A nanobody against a Y3-like domain from Cronartium quercuum

The nanobody covered a patch of beta strands and the adjoining C-terminal tail of a glycan binding protein Y3-like domain-containing protein from Cronartium quercuum f. sp. fusiforme. Every structure and outcome here was predicted by a model, and none was measured.

Target sequence: MSFNIRNLVILSFALFAYVYGKCRTSGATYGTPANRARASQALQSVCAELAGTYGASETKSTCRDSPENVRFNFVLQHVKNGQRVIDANECMDGMNKEITGCNQGGDTTYTNWRYSVDPNTGLCQ

Starting binder: QVQLVESGGGLVRPGGSLRLSCAASGSIHYILSMGWYRQAPGKQRELVARIEIFGDIIYADSVKGRFTISRDNAKNAVYLQMNSLKPEDTAVYYCNAKFIARRSLEYWGQGTQVTVSS

Predicted complex (target, then binder):
Amino acid sequence: MSFNIRNLVILSFALFAYVYGKCRTSGATYGTPANRARASQALQSVCAELAGTYGASETKSTCRDSPENVRFNFVLQHVKNGQRVIDANECMDGMNKEITGCNQGGDTTYTNWRYSVDPNTGLCQ
Amino acid sequence: QVQLVESGGGLVRPGGSLRLSCAASGSIHYILSMGWYRQAPGKQRELVARIEIFGDIIYADSVKGRFTISRDNAKNAVYLQMNSLKPEDTAVYYCNAKFIARRSLEYWGQGTQVTVSS
Repeated sequence: MSFNIRNLVILSFALFAYVYGKCRTSGATYGTPANRARASQALQSVCAELAGTYGASETKSTCRDSPENVRFNFVLQHVKNGQRVIDANECMDGMNKEITGCNQGGDTTYTNWRYSVDPNTGLCQ
Repeated sequence: QVQLVESGGGLVRPGGSLRLSCAASGSIHYILSMGWYRQAPGKQRELVARIEIFGDIIYADSVKGRFTISRDNAKNAVYLQMNSLKPEDTAVYYCNAKFIARRSLEYWGQGTQVTVSS
């Protein structure tokens, strides 16, 4: 909540890390704010598909089109050994942080899970 | 469509080495992962090694230290260096690739025979 004081500017790089997560710095954006919101709105169906059991280092992915000639690539990875289950709510929370935090796509690891959401020009395969 | 073509199988004595290659061709966009599975007669197909999109590599316990998987992203190819081969490594080896798509998109090669025998 107190992220956005001039302390953003004068504070240490650690506070900038809190504000910016692991954002991509090149490539396509989500387009308009409305289209970025479409990526967040897609998460219910995306995470219904991606939730479930993952083995060690296993990745699963899906893709969604949008009306602005930008597709959204979603990749989820279990980053630890052994099996682990993720439910849809945890999936949506992690994915949405990447969407809302990073305009050109985000890719952040939280403890057990790596979340990647990456807009690309064009349509899904 | 995507096609996976394996090569490099054959007959080798115990302790020998082989290098398998698999190249993906066709309409290739984003590869999520590529790897190798094997199936011996009367057994279920099992993972041997795979590389995930972010670079993580997974080996079956039975091949760790003997097999090395690698990838050439420019060629959409994956390789399996198999050293210190044992008779129990005898199987058909299948290349597998998964792609980022609207729906789960997974392809298998036709397989290449590896036989380890005196």

Numbering is sequential along each chain, without an antibody scheme. At the start, the binder's CDR1 reached the target's Q125 and, through L32, the strand from T59 to S61. CDR2 lay against the target's S57, T59, V75, Q77 and R114. CDR3 paired its backbone with the target's C63 and Q125, and the binder's R102 formed a salt bridge with the target's D65.

All swaps below are in the binder. Each mutant was made from the best design so far and compared with it, and its swaps were kept only if it ranked higher.

The first mutant, E52K, I100S and R102K, ranked far below the starting design. The model could not place it reliably. The swaps reversed the charge of a hydrogen bond partner of the target's T59, shrank a hydrophobic side chain beside its V75, and replaced the arginine at its D65. Lysine keeps arginine's charge but offers fewer hydrogen bonding options.

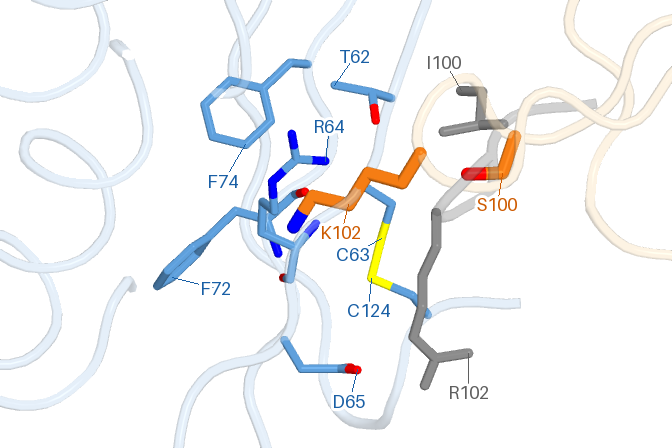
R102K and I100S are laid onto the earlier pose near the target's T62, C63 and D65, with old side chains gray, new ones orange and target residues blue. Each close-up shows one of several predicted models, with close polar atoms joined by dashes; the text goes by what most predictions agree on, which may be fewer bonds.

D56Y with R102T scored far lower and had no dependable pose. D56 had hydrogen bonded to the target's Q77, while R102 had reached both D65 and the tail at C124. Threonine is short and uncharged, so it probably could not span those partners, though the bulky tyrosine may also have interfered.

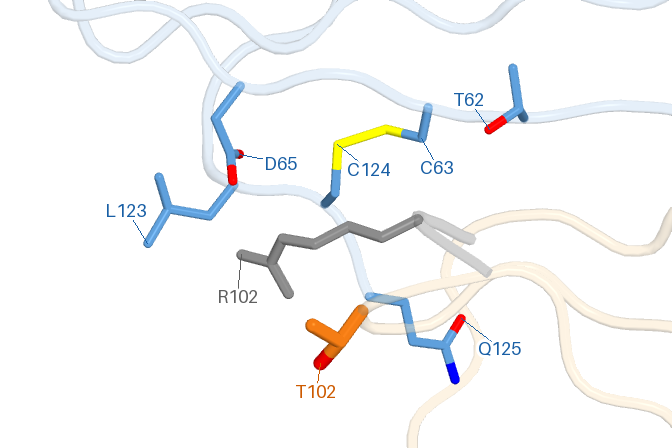
R102T is laid onto the earlier pose beside the target's D65, C124 and Q125.

The pair I58N and R102Y was computed to be unfavorable. Y102 kept the backbone bond to the target's T62 and hydrogen bonded to D65, but the salt bridge and the bonds to the tail's backbone were gone. N58 only grazed the target's S57, where isoleucine had rested. A new bond from the binder's H29 to Q125 apparently did not compensate.

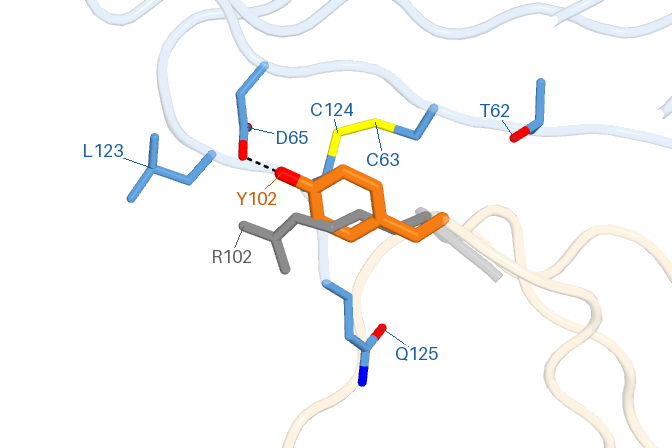
R102Y is shown with the target's T62, D65 and C124.

F54G and F99Y together ranked far lower, with no trustworthy placement. F54 had covered the target's V75, Q77 and R114, whereas F99 had hardly met the target. Losing the ring at 54 was the likelier cause, since glycine has no side chain to cover that surface.

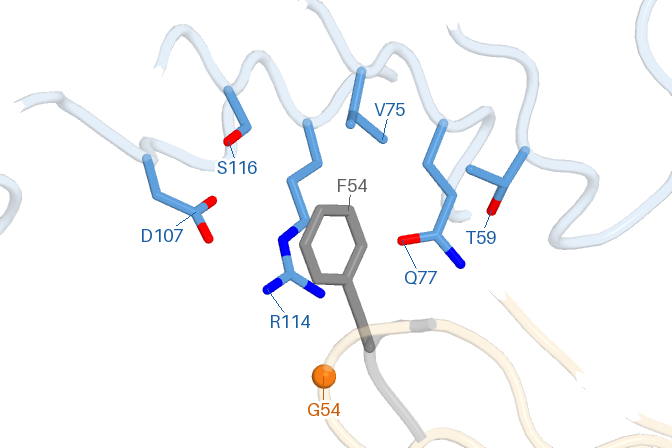
F54G is shown with the target's V75, Q77 and R114.

A mutant carrying I100W and A101L scored far below the start. Its position on the target was uncertain. I100 had nestled against the target's S61, N73 and V75, and A101 had paired backbone to backbone with its C63. Larger side chains may have crowded this close approach.

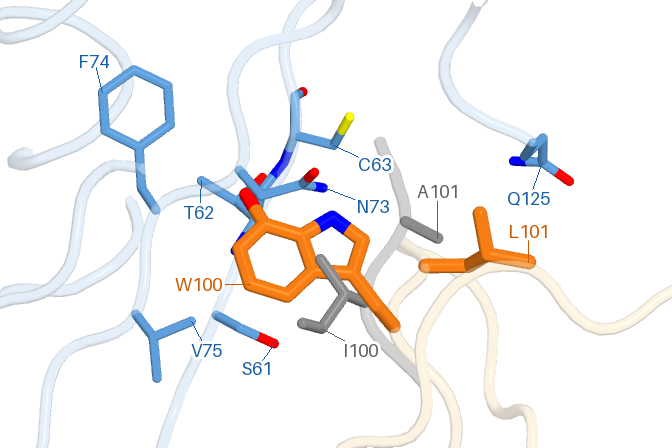
I100W and A101L are shown with the target's S61, C63, N73 and V75.

H29T, F54Y and I100Y made a mutant computed to be strongly unfavorable. No reliable complex emerged. Threonine shortened a side chain that had touched the target's Q125, and the tyrosines brought hydroxyl groups to positions bordering its V75. Burying an unpaired hydroxyl is costly, but no swap could be singled out.

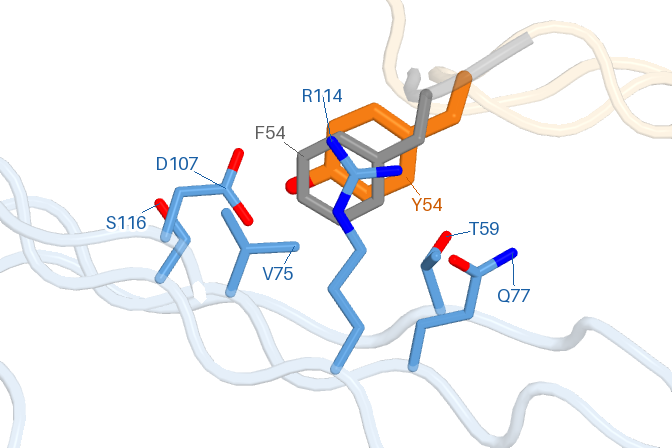
F54Y is shown with the target's V75, Q77 and R114.

With F54L, D56G and L105E, the design ranked lower. L54 still covered the target's V75, Q77 and R114 and added a backbone bond to R114, suggesting that an aliphatic side chain could fit there. G56 lost aspartate's bond to Q77, although the binder's G55 backbone picked one up. E105 gave up leucine's contact with the target's Q125.

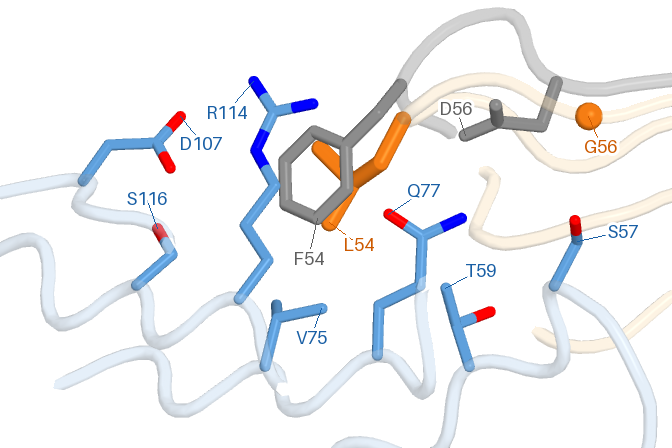
F54L and D56G are shown with the target's S57, V75, Q77 and R114.

The combination of F54Q, I100H and A101N scored far lower. The model settled on no firm pose. Polar groups replaced nonpolar ones facing the target's V75 and Q125, and they may have had to shed water without finding new partners.

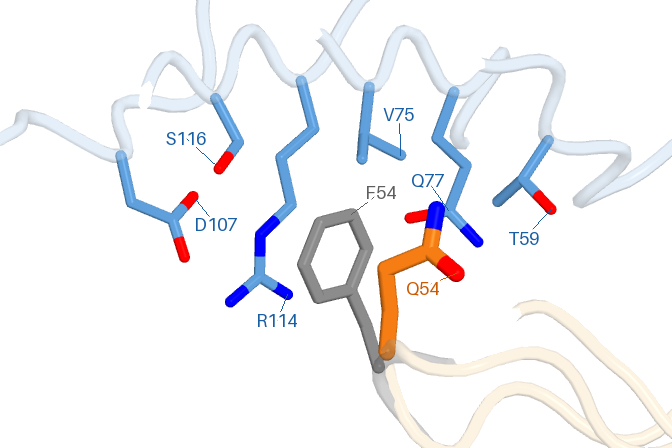
F54Q is laid onto the earlier pose near the target's V75, Q77 and R114.

S27Y, L32I and A101W ranked far below the start, leaving the binder's placement in doubt. S27 had bonded to the target's Q125 through its backbone, which tyrosine could in principle also do. More plausible problems were the altered branching at 32, against the target's T59 to S61, and tryptophan's bulk beside its C63.

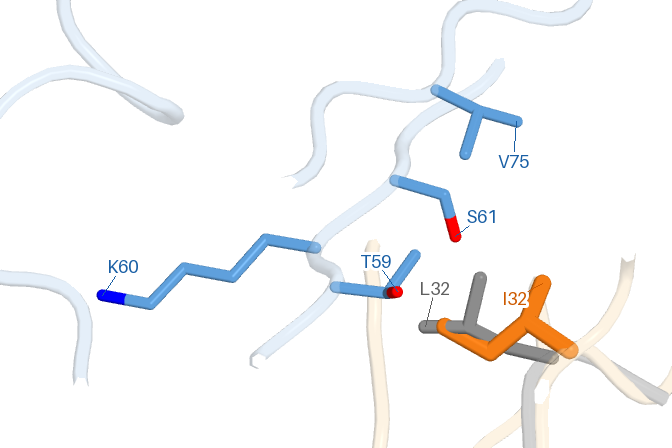
L32I is shown with the target's T59, K60, S61 and V75.

The mutant with L32I, I53L and L105N was computed to be unfavorable. I32 touched the target's T59 but lost leucine's contacts with K60, S61 and V75. L53 moved against V75, and N105 traded contact with the target's Q125 for a hydrogen bond to S61. Isoleucine branches closer to the backbone than leucine, which may explain its reduced coverage.

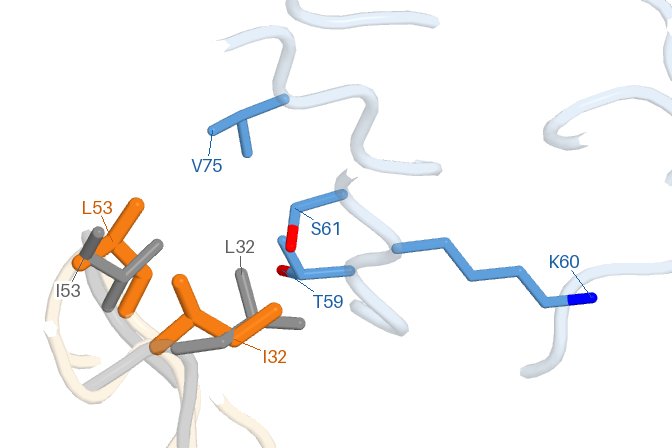
L32I and I53L are shown with the target's T59, K60, S61 and V75.

S27G, I53L and A101N scored far lower and could not be positioned with confidence. I53 had only brushed the target, and L53 had already appeared in a bound pose. Suspicion therefore fell on asparagine crowding the target's C63, or on glycine loosening CDR1 near its Q125.

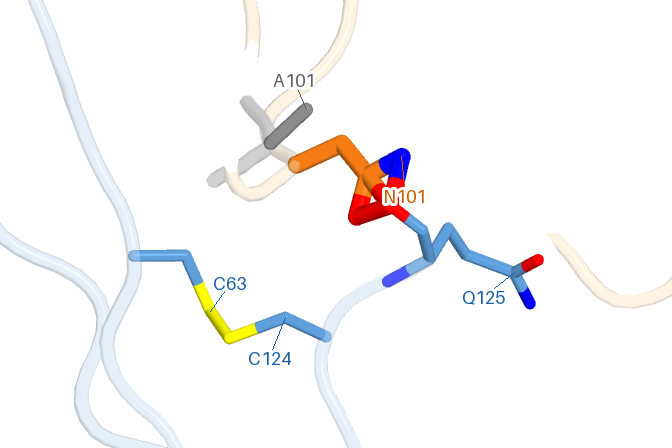
A101N is shown with the target's C63, C124 and Q125.

S27F with K98R ranked above the start. F27 kept the backbone bond to the target's Q125 and laid its ring against that residue. R98 hydrogen bonded to the backbone of the target's T59, where lysine had made no lasting contact. The binder's H29 also gained contact with R71 and a backbone bond to Q125. Either swap may have helped, and this became the best design so far.

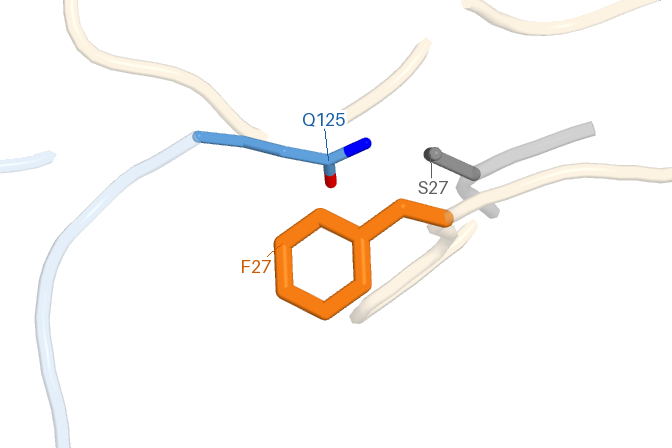
S27F is shown with the target's Q125.

Adding Y30K, I58V and F99V gave a mutant that scored far above that design. K30 gave up tyrosine's contact with the target's N120 and merely skimmed Q125. V58 drew back from the target's S57, V99 stayed peripheral, and the binder's I100 lost contact with V75. These contacts did not explain the gain. All three swaps joined S27F and K98R in the best design so far.

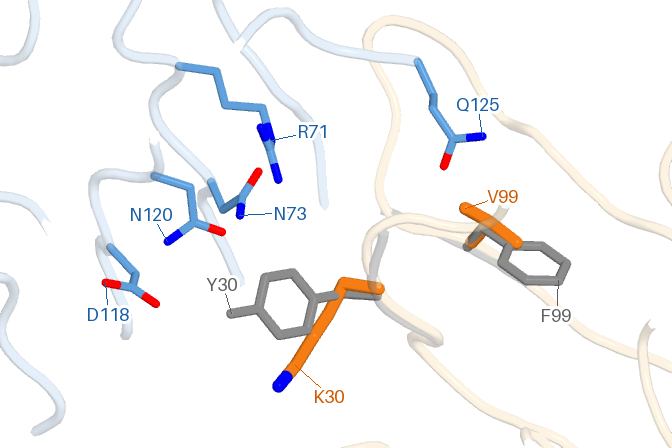
Y30K and F99V are shown with the target's R71, N120 and Q125.

On that background, I100L and R102H were computed to be strongly unfavorable, and the pose became unreliable. Leucine changed the shape presented to the target's S61 and N73. Histidine, shorter than arginine and mostly neutral, was unlikely to preserve the salt bridge to its D65.

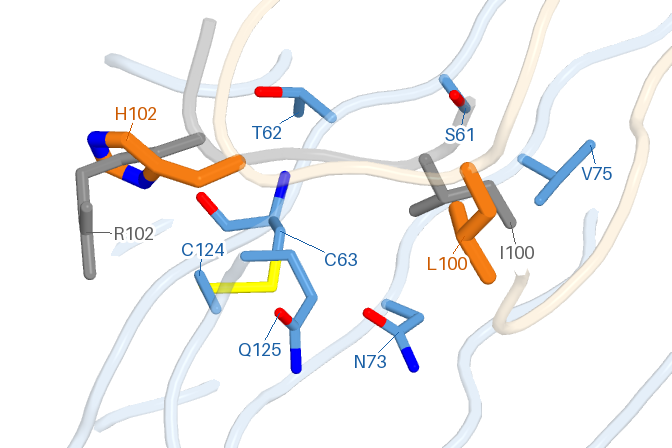
R102H and I100L are shown with the target's S61, T62, N73 and C124.

H29W, E52T and I100V ranked far below the best design so far. W29 still touched the target's R71 and Q125 and bonded to L123, but lost histidine's hydrogen bonds to R71 and Q125. T52 no longer reached the target's T59, while V100 kept isoleucine's contacts. Elsewhere, the binder's I28 gained a backbone bond to R71, but F27 lost its bond to Q125 and K30 approached the target's like-charged R24. The swaps at 29 and 52 were thus the likelier causes.

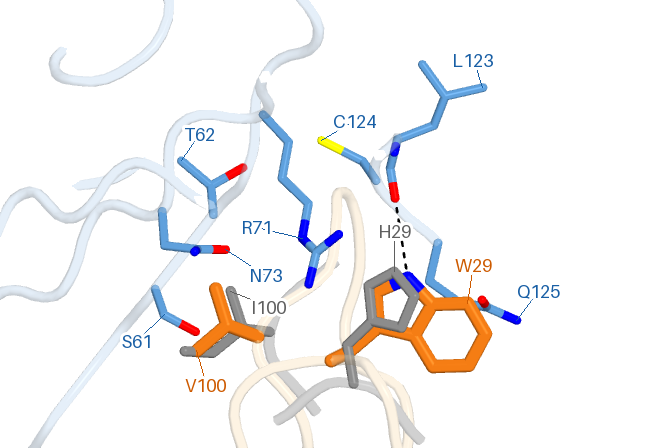
I100V and H29W are shown with the target's S61, R71, N73, L123 and Q125.

The mutant with I53F, D56G and I100Q scored far lower and found no convincing placement. It added bulk near the target's T59 and V75, removed the side chain bonded to its Q77, and put a polar group against its S61 and N73. Their separate effects remained unknown.

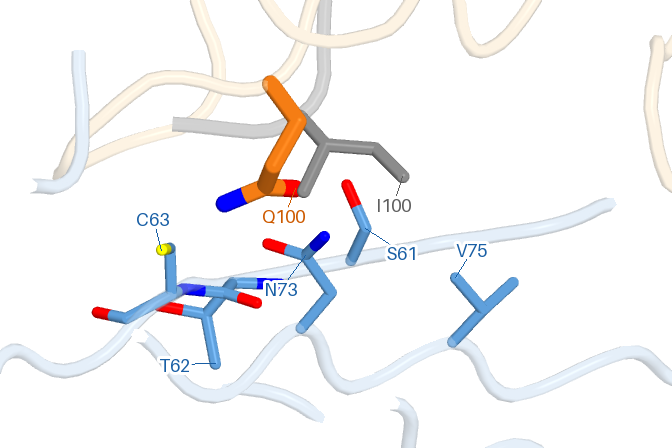
I100Q is laid onto the earlier pose near the target's S61, N73 and V75.

The best design overall carried S27F, Y30K, I58V, K98R and F99V. It ranked far above the start, and its interface was predicted with confidence.

Final binder: QVQLVESGGGLVRPGGSLRLSCAASGFIHKILSMGWYRQAPGKQRELVARIEIFGDIVYADSVKGRFTISRDNAKNAVYLQMNSLKPEDTAVYYCNARVIARRSLEYWGQGTQVTVSS

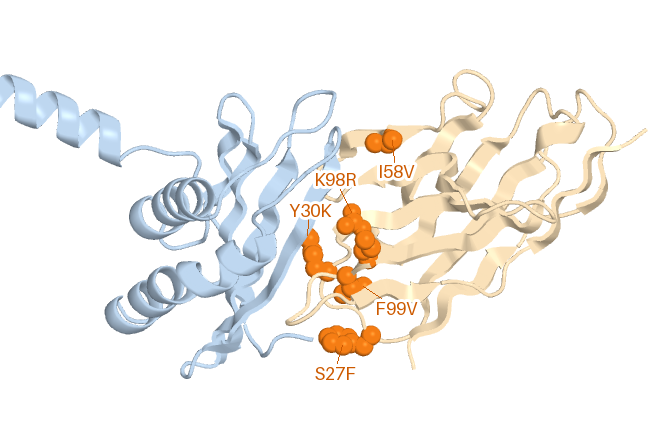
The final complex is shown with the target pale blue, the binder pale orange and the side chains that differ from the start as orange spheres.

Because swaps always came in groups, the preference at each position is an inference. The predictions favor a CDR3 lying close along the target's strand, with isoleucine at binder position 100 against S61 and N73, a small alanine at 101 beside C63, and arginine at 102 linking D65 to the tail. They favor leucine at 32 across the target's T59 to S61, and a large nonpolar side chain at 54, preferably phenylalanine, over its V75, Q77 and R114.

Around this core, the favored binder offers E52 and R98 to the target's T59, D56 to Q77, H29 to R71 and the tail, and F27 to Q125. It also carries K30, V58 and V99, which scarcely touch the target. The predictions argue against enlarging 101, placing bulky or polar groups at 100, making 54 tiny or polar, and giving up the arginine at 102.